Side-chain substitutions in a minibinder against LicB_2

The target is the LicB_2 protein from Weissella.

Target sequence: MAEKTIMLACAAGMSTSMLVKKMQDAAKAAGKDYEIFATSTSDVDEKLASSNKPDVVLLGPQVSYMKKEIQAKTDAAGVPLDVINMMDYGMMKGDNVLKTAEALIS

Starting minibinder sequence: SNVRAYFHLEDMSPFKKIIKKSKTPRKVIRDVLDYVKKNPDFKAEMGILKDDIVLISVARKDKKGEVVGAVNILLNLKNQ

Modelled complex:
Amino acid sequence: MAEKTIMLACAAGMSTSMLVKKMQDAAKAAGKDYEIFATSTSDVDEKLASSNKPDVVLLGPQVSYMKKEIQAKTDAAGVPLDVINMMDYGMMKGDNVLKTAEALIS
Amino acid sequence: SNVRAYFHLEDMSPFKKIIKKSKTPRKVIRDVLDYVKKNPDFKAEMGILKDDIVLISVARKDKKGEVVGAVNILLNLKNQ
Repeated sequence: MAEKTIMLACAAGMSTSMLVKKMQDAAKAAGKDYEIFATSTSDVDEKLASSNKPDVVLLGPQVSYMKKEIQAKTDAAGVPLDVINMMDYGMMKGDNVLKTAEALIS
Repeated sequence: SNVRAYFHLEDMSPFKKIIKKSKTPRKVIRDVLDYVKKNPDFKAEMGILKDDIVLISVARKDKKGEVVGAVNILLNLKNQ
């Protein structure tokens, strides 16, 4: 079982899977046992109610306009939320995004 | 510059050509989306981050659906 679960939410995020992979690599390099995955913003309710409920949700910057809507769902589930920095996303800085997630879990 | 692009994995050379030849950020957006529409191996996701900044993410997928190349294009539309 993973120590913590980190969920990225995006529209139909094809490039988000590359960011997830870089975050997984950074976690492995730091010896962290995290489950990291991406889902559609339309599936956030389902994931928050599932047996694989995330400990933190990060929104892709392309869907930042949905922050208020998604925040209502994550607040109701007791899960922290933030929007991924656009430069970290653009440059695929998986270590920086992972640090953002970790700060929210602590 | 009003257009920044970050390339990952395989060279996404069509998008380098579009960015080089297009004179304005709005034309970059149109040409990128038109190229993706005509070329099914590519998928794009676009969002407005602020009133004047756009991010377009384009991924190239193989026939198994795995991402084998990508480009993230940041465009500043201020005064455009």

All structures and binding effects described here are computed estimates, and only experiments could confirm them.

What does tryptophan in place of Ile48, on the binder's second strand, do? Predicted affinity is lower, so the starting design remains the parent, the best design so far. Isoleucine only grazes target Ser64, and tryptophan only grazes target Gln62. Meanwhile binder His8 stops packing against target Met18, as does binder Glu45 against target Ala11 and Gln62. The large ring seems to disturb the fit while adding little.

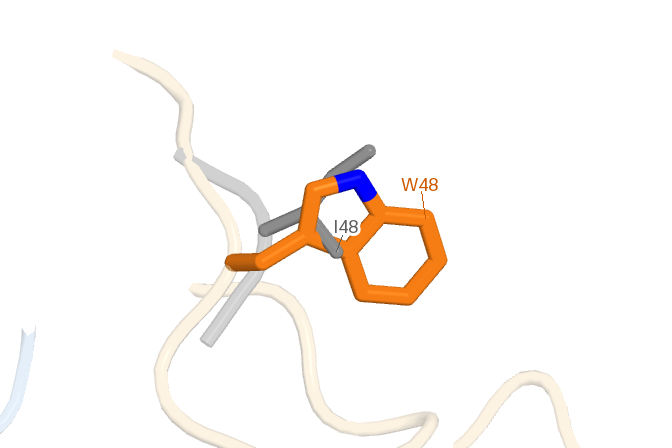
Tryptophan (orange) in place of Ile48 (gray), with the parent laid onto the new pose and no target residue (blue in other close-ups) near enough to draw. Here and below, any dashes link polar atoms that lie close in one sampled model; the text follows the consensus of the predictions, so the two can differ.

How does glutamine in place of Ala44, on the same strand, fare? This variant scores far below the parent. Alanine has no consistent contact with the target, and with glutamine the binder cannot be placed reliably. There may be too little room for a longer side chain, though no contacts establish this.

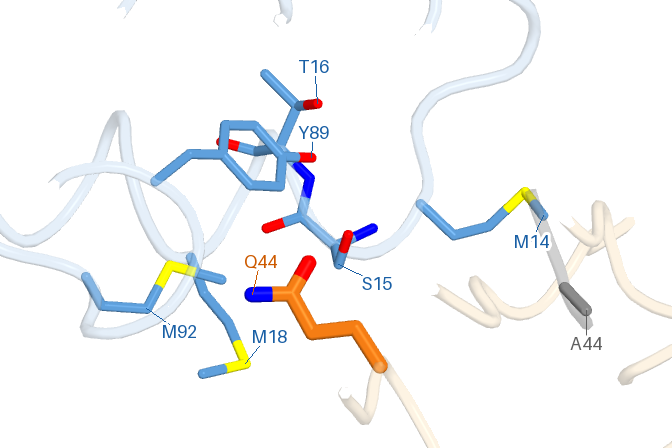
Glutamine in place of Ala44, laid onto the parent's pose, with target Met14, Ser15, Thr16, Met18, Tyr89 and Met92.

What happens with glutamate in place of Ser57, on the binder's third strand? Predicted affinity is much lower. Serine's small hydroxyl group hydrogen-bonds to target Gln62, whereas the variant yields no dependable model of the complex. Glutamate can also form hydrogen bonds, but its length and charge may be hard to accommodate here.

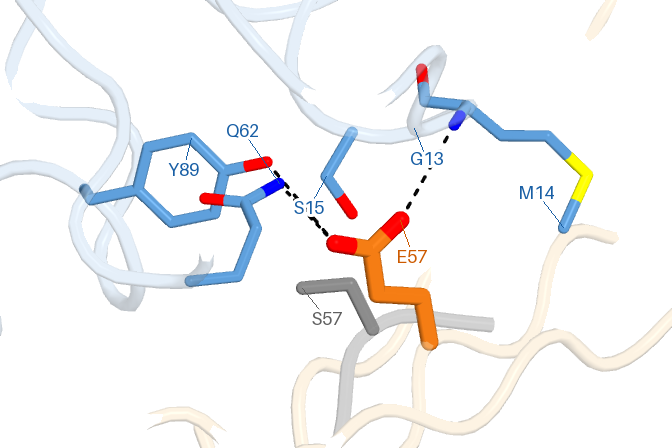
Glutamate in place of Ser57, with target Gly13, Met14, Ser15, Gln62 and Tyr89.

Where does threonine in place of Gly47, on the second strand, rank? It scores about level with the parent and is not kept. Both residues just brush target Gln62, but the binder shifts. Its Arg4 now rests against target Met87 and Met91, its Tyr6 trades packing on target Met87 and Gly90 for a hydrogen bond to Lys22, and its His8 leaves target Met18. These gains and losses may cancel.

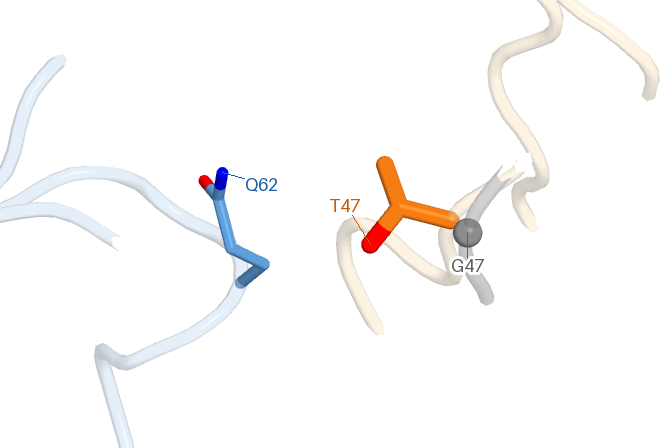
Threonine in place of Gly47 beside target Gln62, with the parent laid onto the new pose.

What does glutamine in place of Ala70, on the binder's fourth strand, do? Predicted affinity is much higher, and this variant becomes the parent. Alanine packs only against target Met18. Glutamine keeps that contact, reaches Met92, and hydrogen-bonds to the target's Ser15 backbone and Tyr89 side chain.

Nearby, binder Glu45 gains packing and a hydrogen bond with target Ser15, and binder Ser57 bonds to target Tyr89, although binder Val67 loses its packing on target Met18. An amide can both donate and accept hydrogen bonds, so glutamine probably ties together a polar network that alanine's methyl group cannot join.

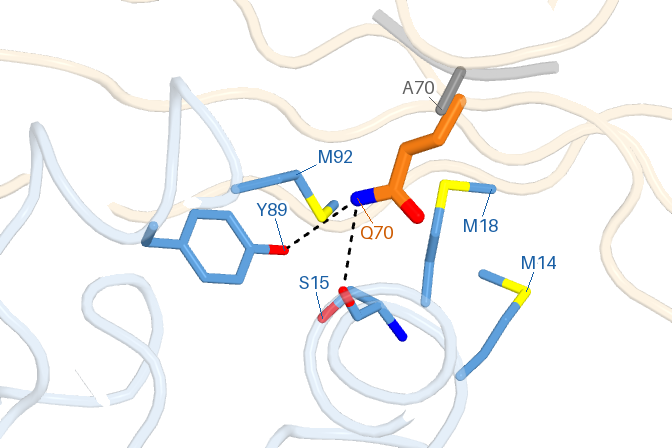
Glutamine in place of Ala70, with target Met14, Ser15, Met18, Tyr89 and Met92.

How does isoleucine in place of Val28, in the binder's second helix, compare? Predicted affinity is essentially unchanged, and valine stays. Neither residue makes lasting contact with the target, which likely explains why the extra carbon matters so little.

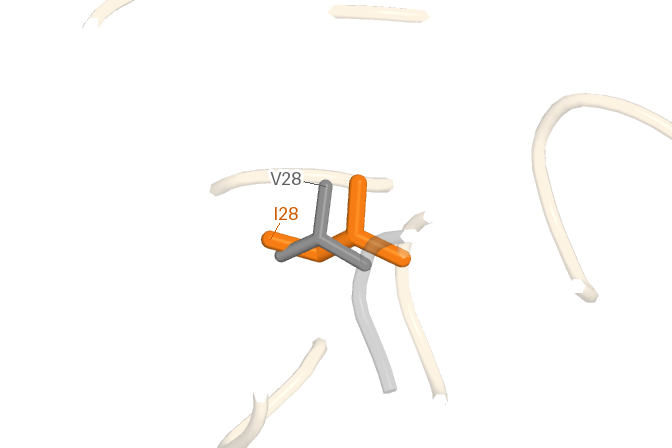
Isoleucine in place of Val28, with no target residue near enough to draw.

What follows from glutamate in place of Lys43, on the second strand? The variant scores about the same as the parent, which is retained. Both side chains lie against target Met14. Since reversing the charge has so little effect, this contact probably relies on the hydrocarbon stem of the side chain.

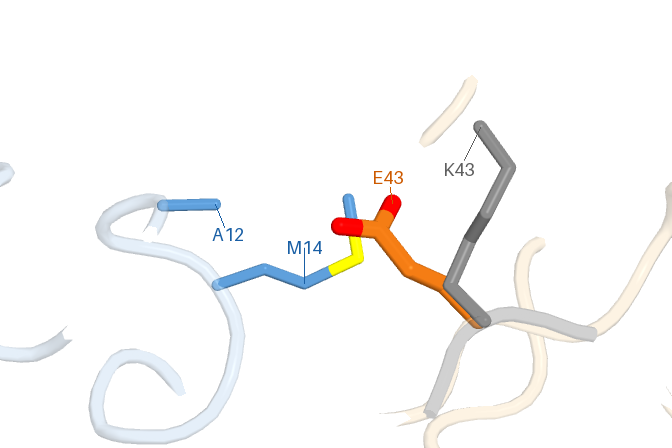
Glutamate in place of Lys43, with target Ala12 and Met14.

How does valine in place of binder Ser57 fare? It scores far below the parent. Serine now hydrogen-bonds to both Gln62 and Tyr89 of the target, while valine, lacking a hydroxyl, simply packs against target Ser15. Binder Glu45 also loses its bond to the target's Ala11 backbone and its packing on Ala11 and Gln62. New contacts of binder Glu45 with target Met14 and binder Ile53 with target Met86 apparently cannot make up for the disrupted polar network.

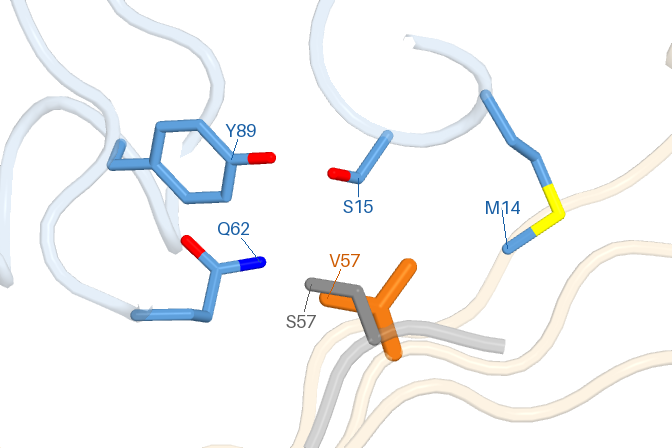
Valine in place of Ser57, with target Met14, Ser15, Gln62 and Tyr89.

What happens with phenylalanine in place of Leu74, on the fourth strand? The variant scores above the parent and replaces it. Leucine touches target Met87, whereas phenylalanine lies against Met86 and Gly90 in the same target helix. Glycine has no side chain and leaves the helix surface exposed, which may suit a broad, flat ring.

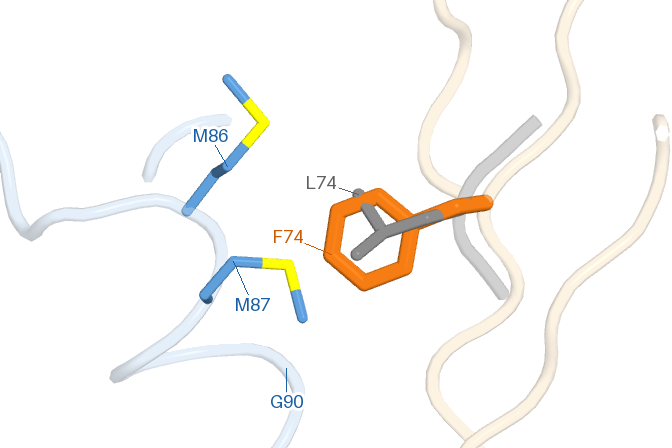
Phenylalanine in place of Leu74, with target Met86, Met87 and Gly90.

Where does arginine in place of binder Lys43 rank? Predicted affinity hardly moves, so lysine remains. Arginine rests on target Met14 just as lysine does. Together with the glutamate variant, this suggests that the charged tip is of little consequence here.

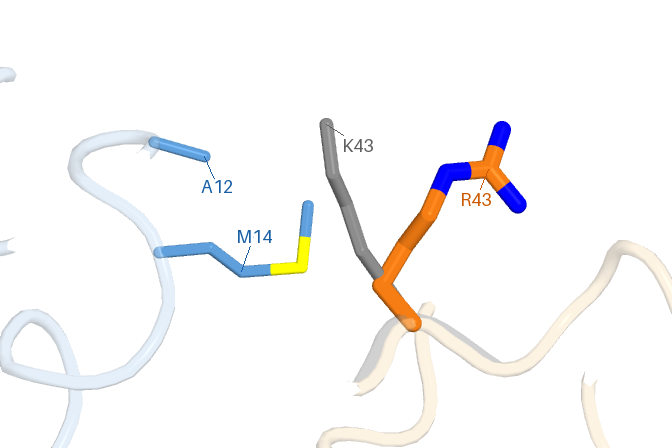
Arginine in place of Lys43, with target Ala12 and Met14.

What does alanine in place of Val67, in a binder loop, do? It scores on a par with the parent and is not carried forward. In the current parent, valine touches target Met14 and Met18, and its backbone hydrogen-bonds to target Lys21. Alanine gives up Met14 but keeps the rest, so that particular contact appears dispensable.

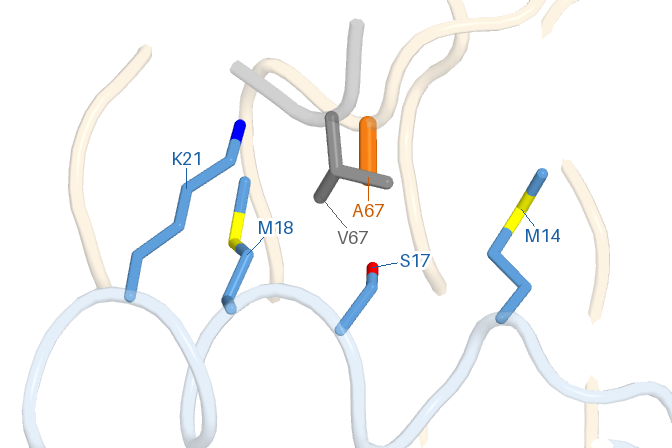
Alanine in place of Val67, with target Met14, Ser17, Met18 and Lys21.

How does isoleucine in place of Val28 compare now that the parent carries Phe74? Predicted affinity again holds steady, and valine is retained. With either side chain, this helix position still has no regular partner on the target.

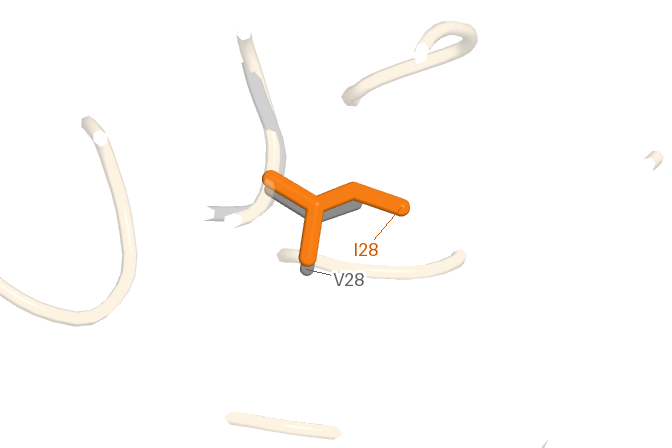
Isoleucine in place of Val28 in the Phe74 binder, with no target residue near enough to draw.

What follows from asparagine in place of Leu55, on the third strand? Predicted affinity is lower. Leucine fits against target Pro61, Gln62 and Tyr89. Asparagine packs against and hydrogen-bonds to Gln62, but loses the proline and tyrosine rings.

Target Tyr89 also loses its packing with binder Ser57 and its hydrogen bond with binder Gln70. Binder Glu45 stops packing on target Gln62 while gaining bonds to the target backbone at Ala12, Met14 and Ser15. The added hydrogen bonds seem to be worth less than leucine's nonpolar fit and the contacts around Tyr89.

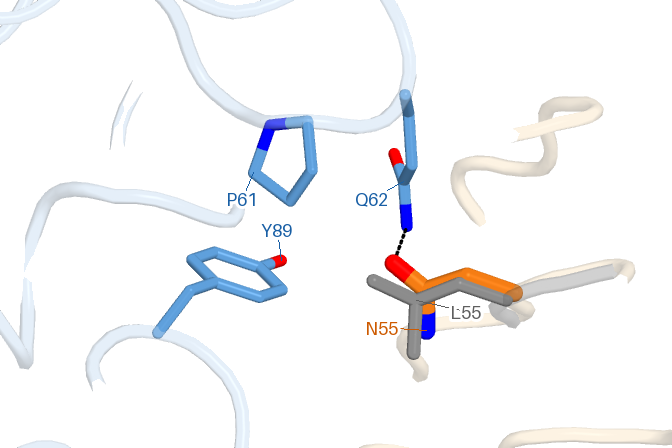
Asparagine in place of Leu55, with target Pro61, Gln62 and Tyr89.

How does phenylalanine in place of Tyr6, on the binder's first strand, fare? The variant roughly ties with the parent, and tyrosine stays. Either ring covers target Met87, Gly90 and Met91, suggesting that the ring does the work and the hydroxyl contributes little.

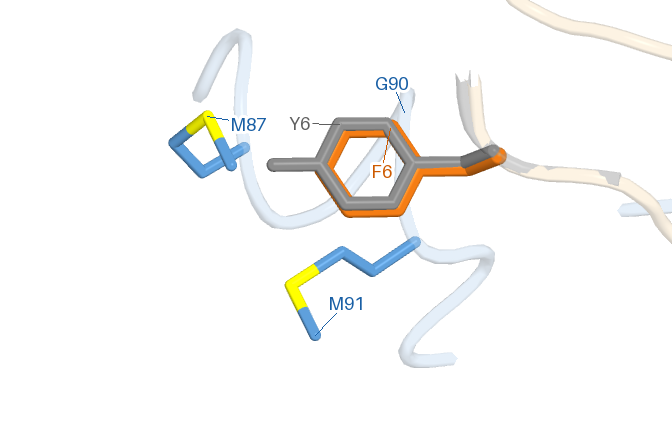
Phenylalanine in place of Tyr6, with target Met87, Gly90 and Met91.

What does arginine in place of binder Ser57 do? Predicted affinity is far lower. Serine hydrogen-bonds to target Gln62 and Tyr89 and also packs against the tyrosine, while the arginine variant settles into no trustworthy arrangement. Glutamate, valine and arginine are all larger than serine and all lack its hydroxyl, so size, hydrogen bonding or both may be responsible.

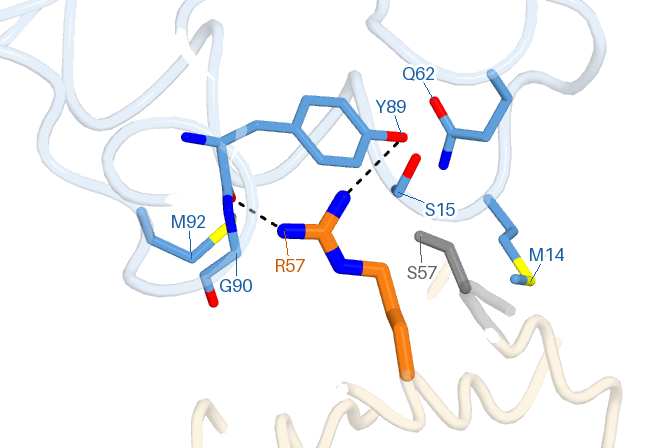
Arginine in place of Ser57, with target Met14, Ser15, Gln62, Tyr89, Gly90 and Met92.

Where does phenylalanine in place of binder Leu55 rank? It scores far below the parent. Leucine nestles among target Pro61, Gln62 and Tyr89, but with phenylalanine the modelled complex is too uncertain to assign contacts. The rigid ring may be too bulky. Taken with asparagine, this suggests that the site needs leucine's shape as well as its nonpolar character.

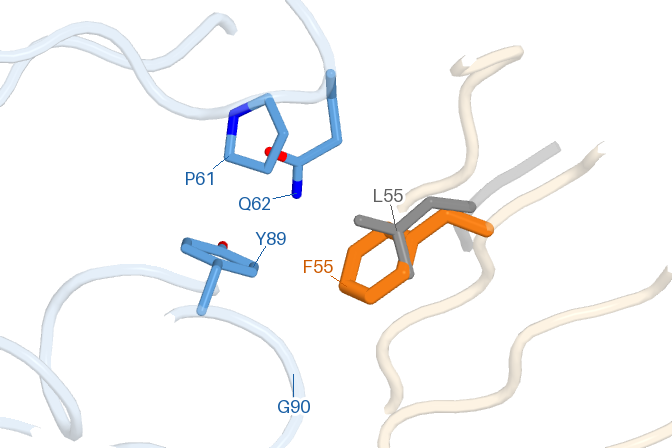
Phenylalanine in place of Leu55, with target Pro61, Gln62, Tyr89 and Gly90.

What happens with glycine in place of Leu9, in the loop after the first strand? Predicted affinity is higher, and the substitution is kept. Leucine packs against target Met18, which glycine scarcely reaches, and binder Ser57 also stops packing on target Tyr89. These contacts do not explain the gain. Glycine might let the loop adopt a more comfortable shape, but that is conjecture.

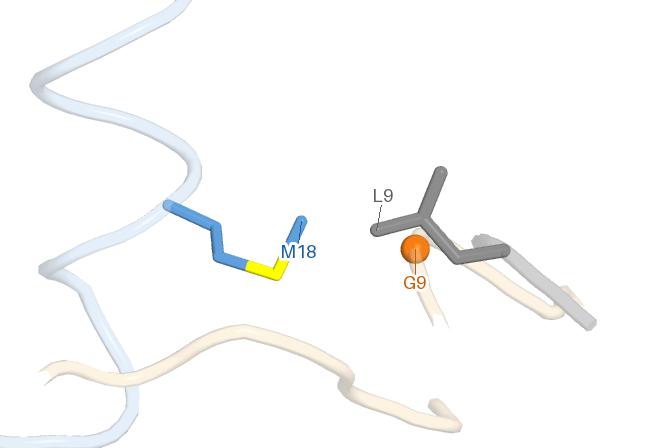
Glycine in place of Leu9, with target Met18.

The best design overall carries Gln70, Phe74 and Gly9. It scores far above the starting design, and its interface is predicted with confidence.

Final sequence: SNVRAYFHGEDMSPFKKIIKKSKTPRKVIRDVLDYVKKNPDFKAEMGILKDDIVLISVARKDKKGEVVGQVNIFLNLKNQ

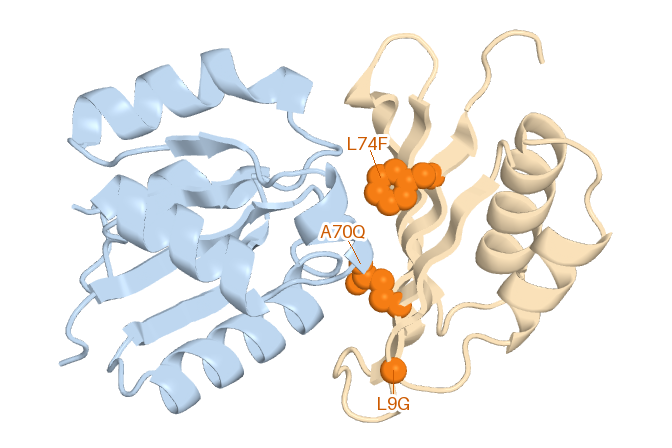
The whole final complex, with the target pale blue, the binder pale orange and the side chains that differ from the start as orange spheres.

The predictions favor a binder whose strands present a closely fitted polar network flanked by nonpolar packing. Position 70 suits glutamine, which reaches the target's Ser15 backbone and Tyr89. Position 57 suits serine, whose small hydroxyl links target Gln62 and Tyr89. Binder Glu45 bonds to target Ala11 and Ser15, and binder His8 and Asn72 to the target backbone around Gly90, although no variant tests these positions.

For packing, the predictions favor leucine at binder position 55 against target Pro61, Gln62 and Tyr89, and phenylalanine at 74 over target Met86 and Gly90. Either tyrosine or phenylalanine serves at 6, and glycine is preferred to leucine at 9 for unclear reasons. Binder positions 28, 43, 47 and 67 tolerate the substitutions tried without benefiting. The changes to avoid, as modelled, are larger charged or nonpolar side chains at 57, asparagine or phenylalanine at 55, glutamine at 44 and tryptophan at 48.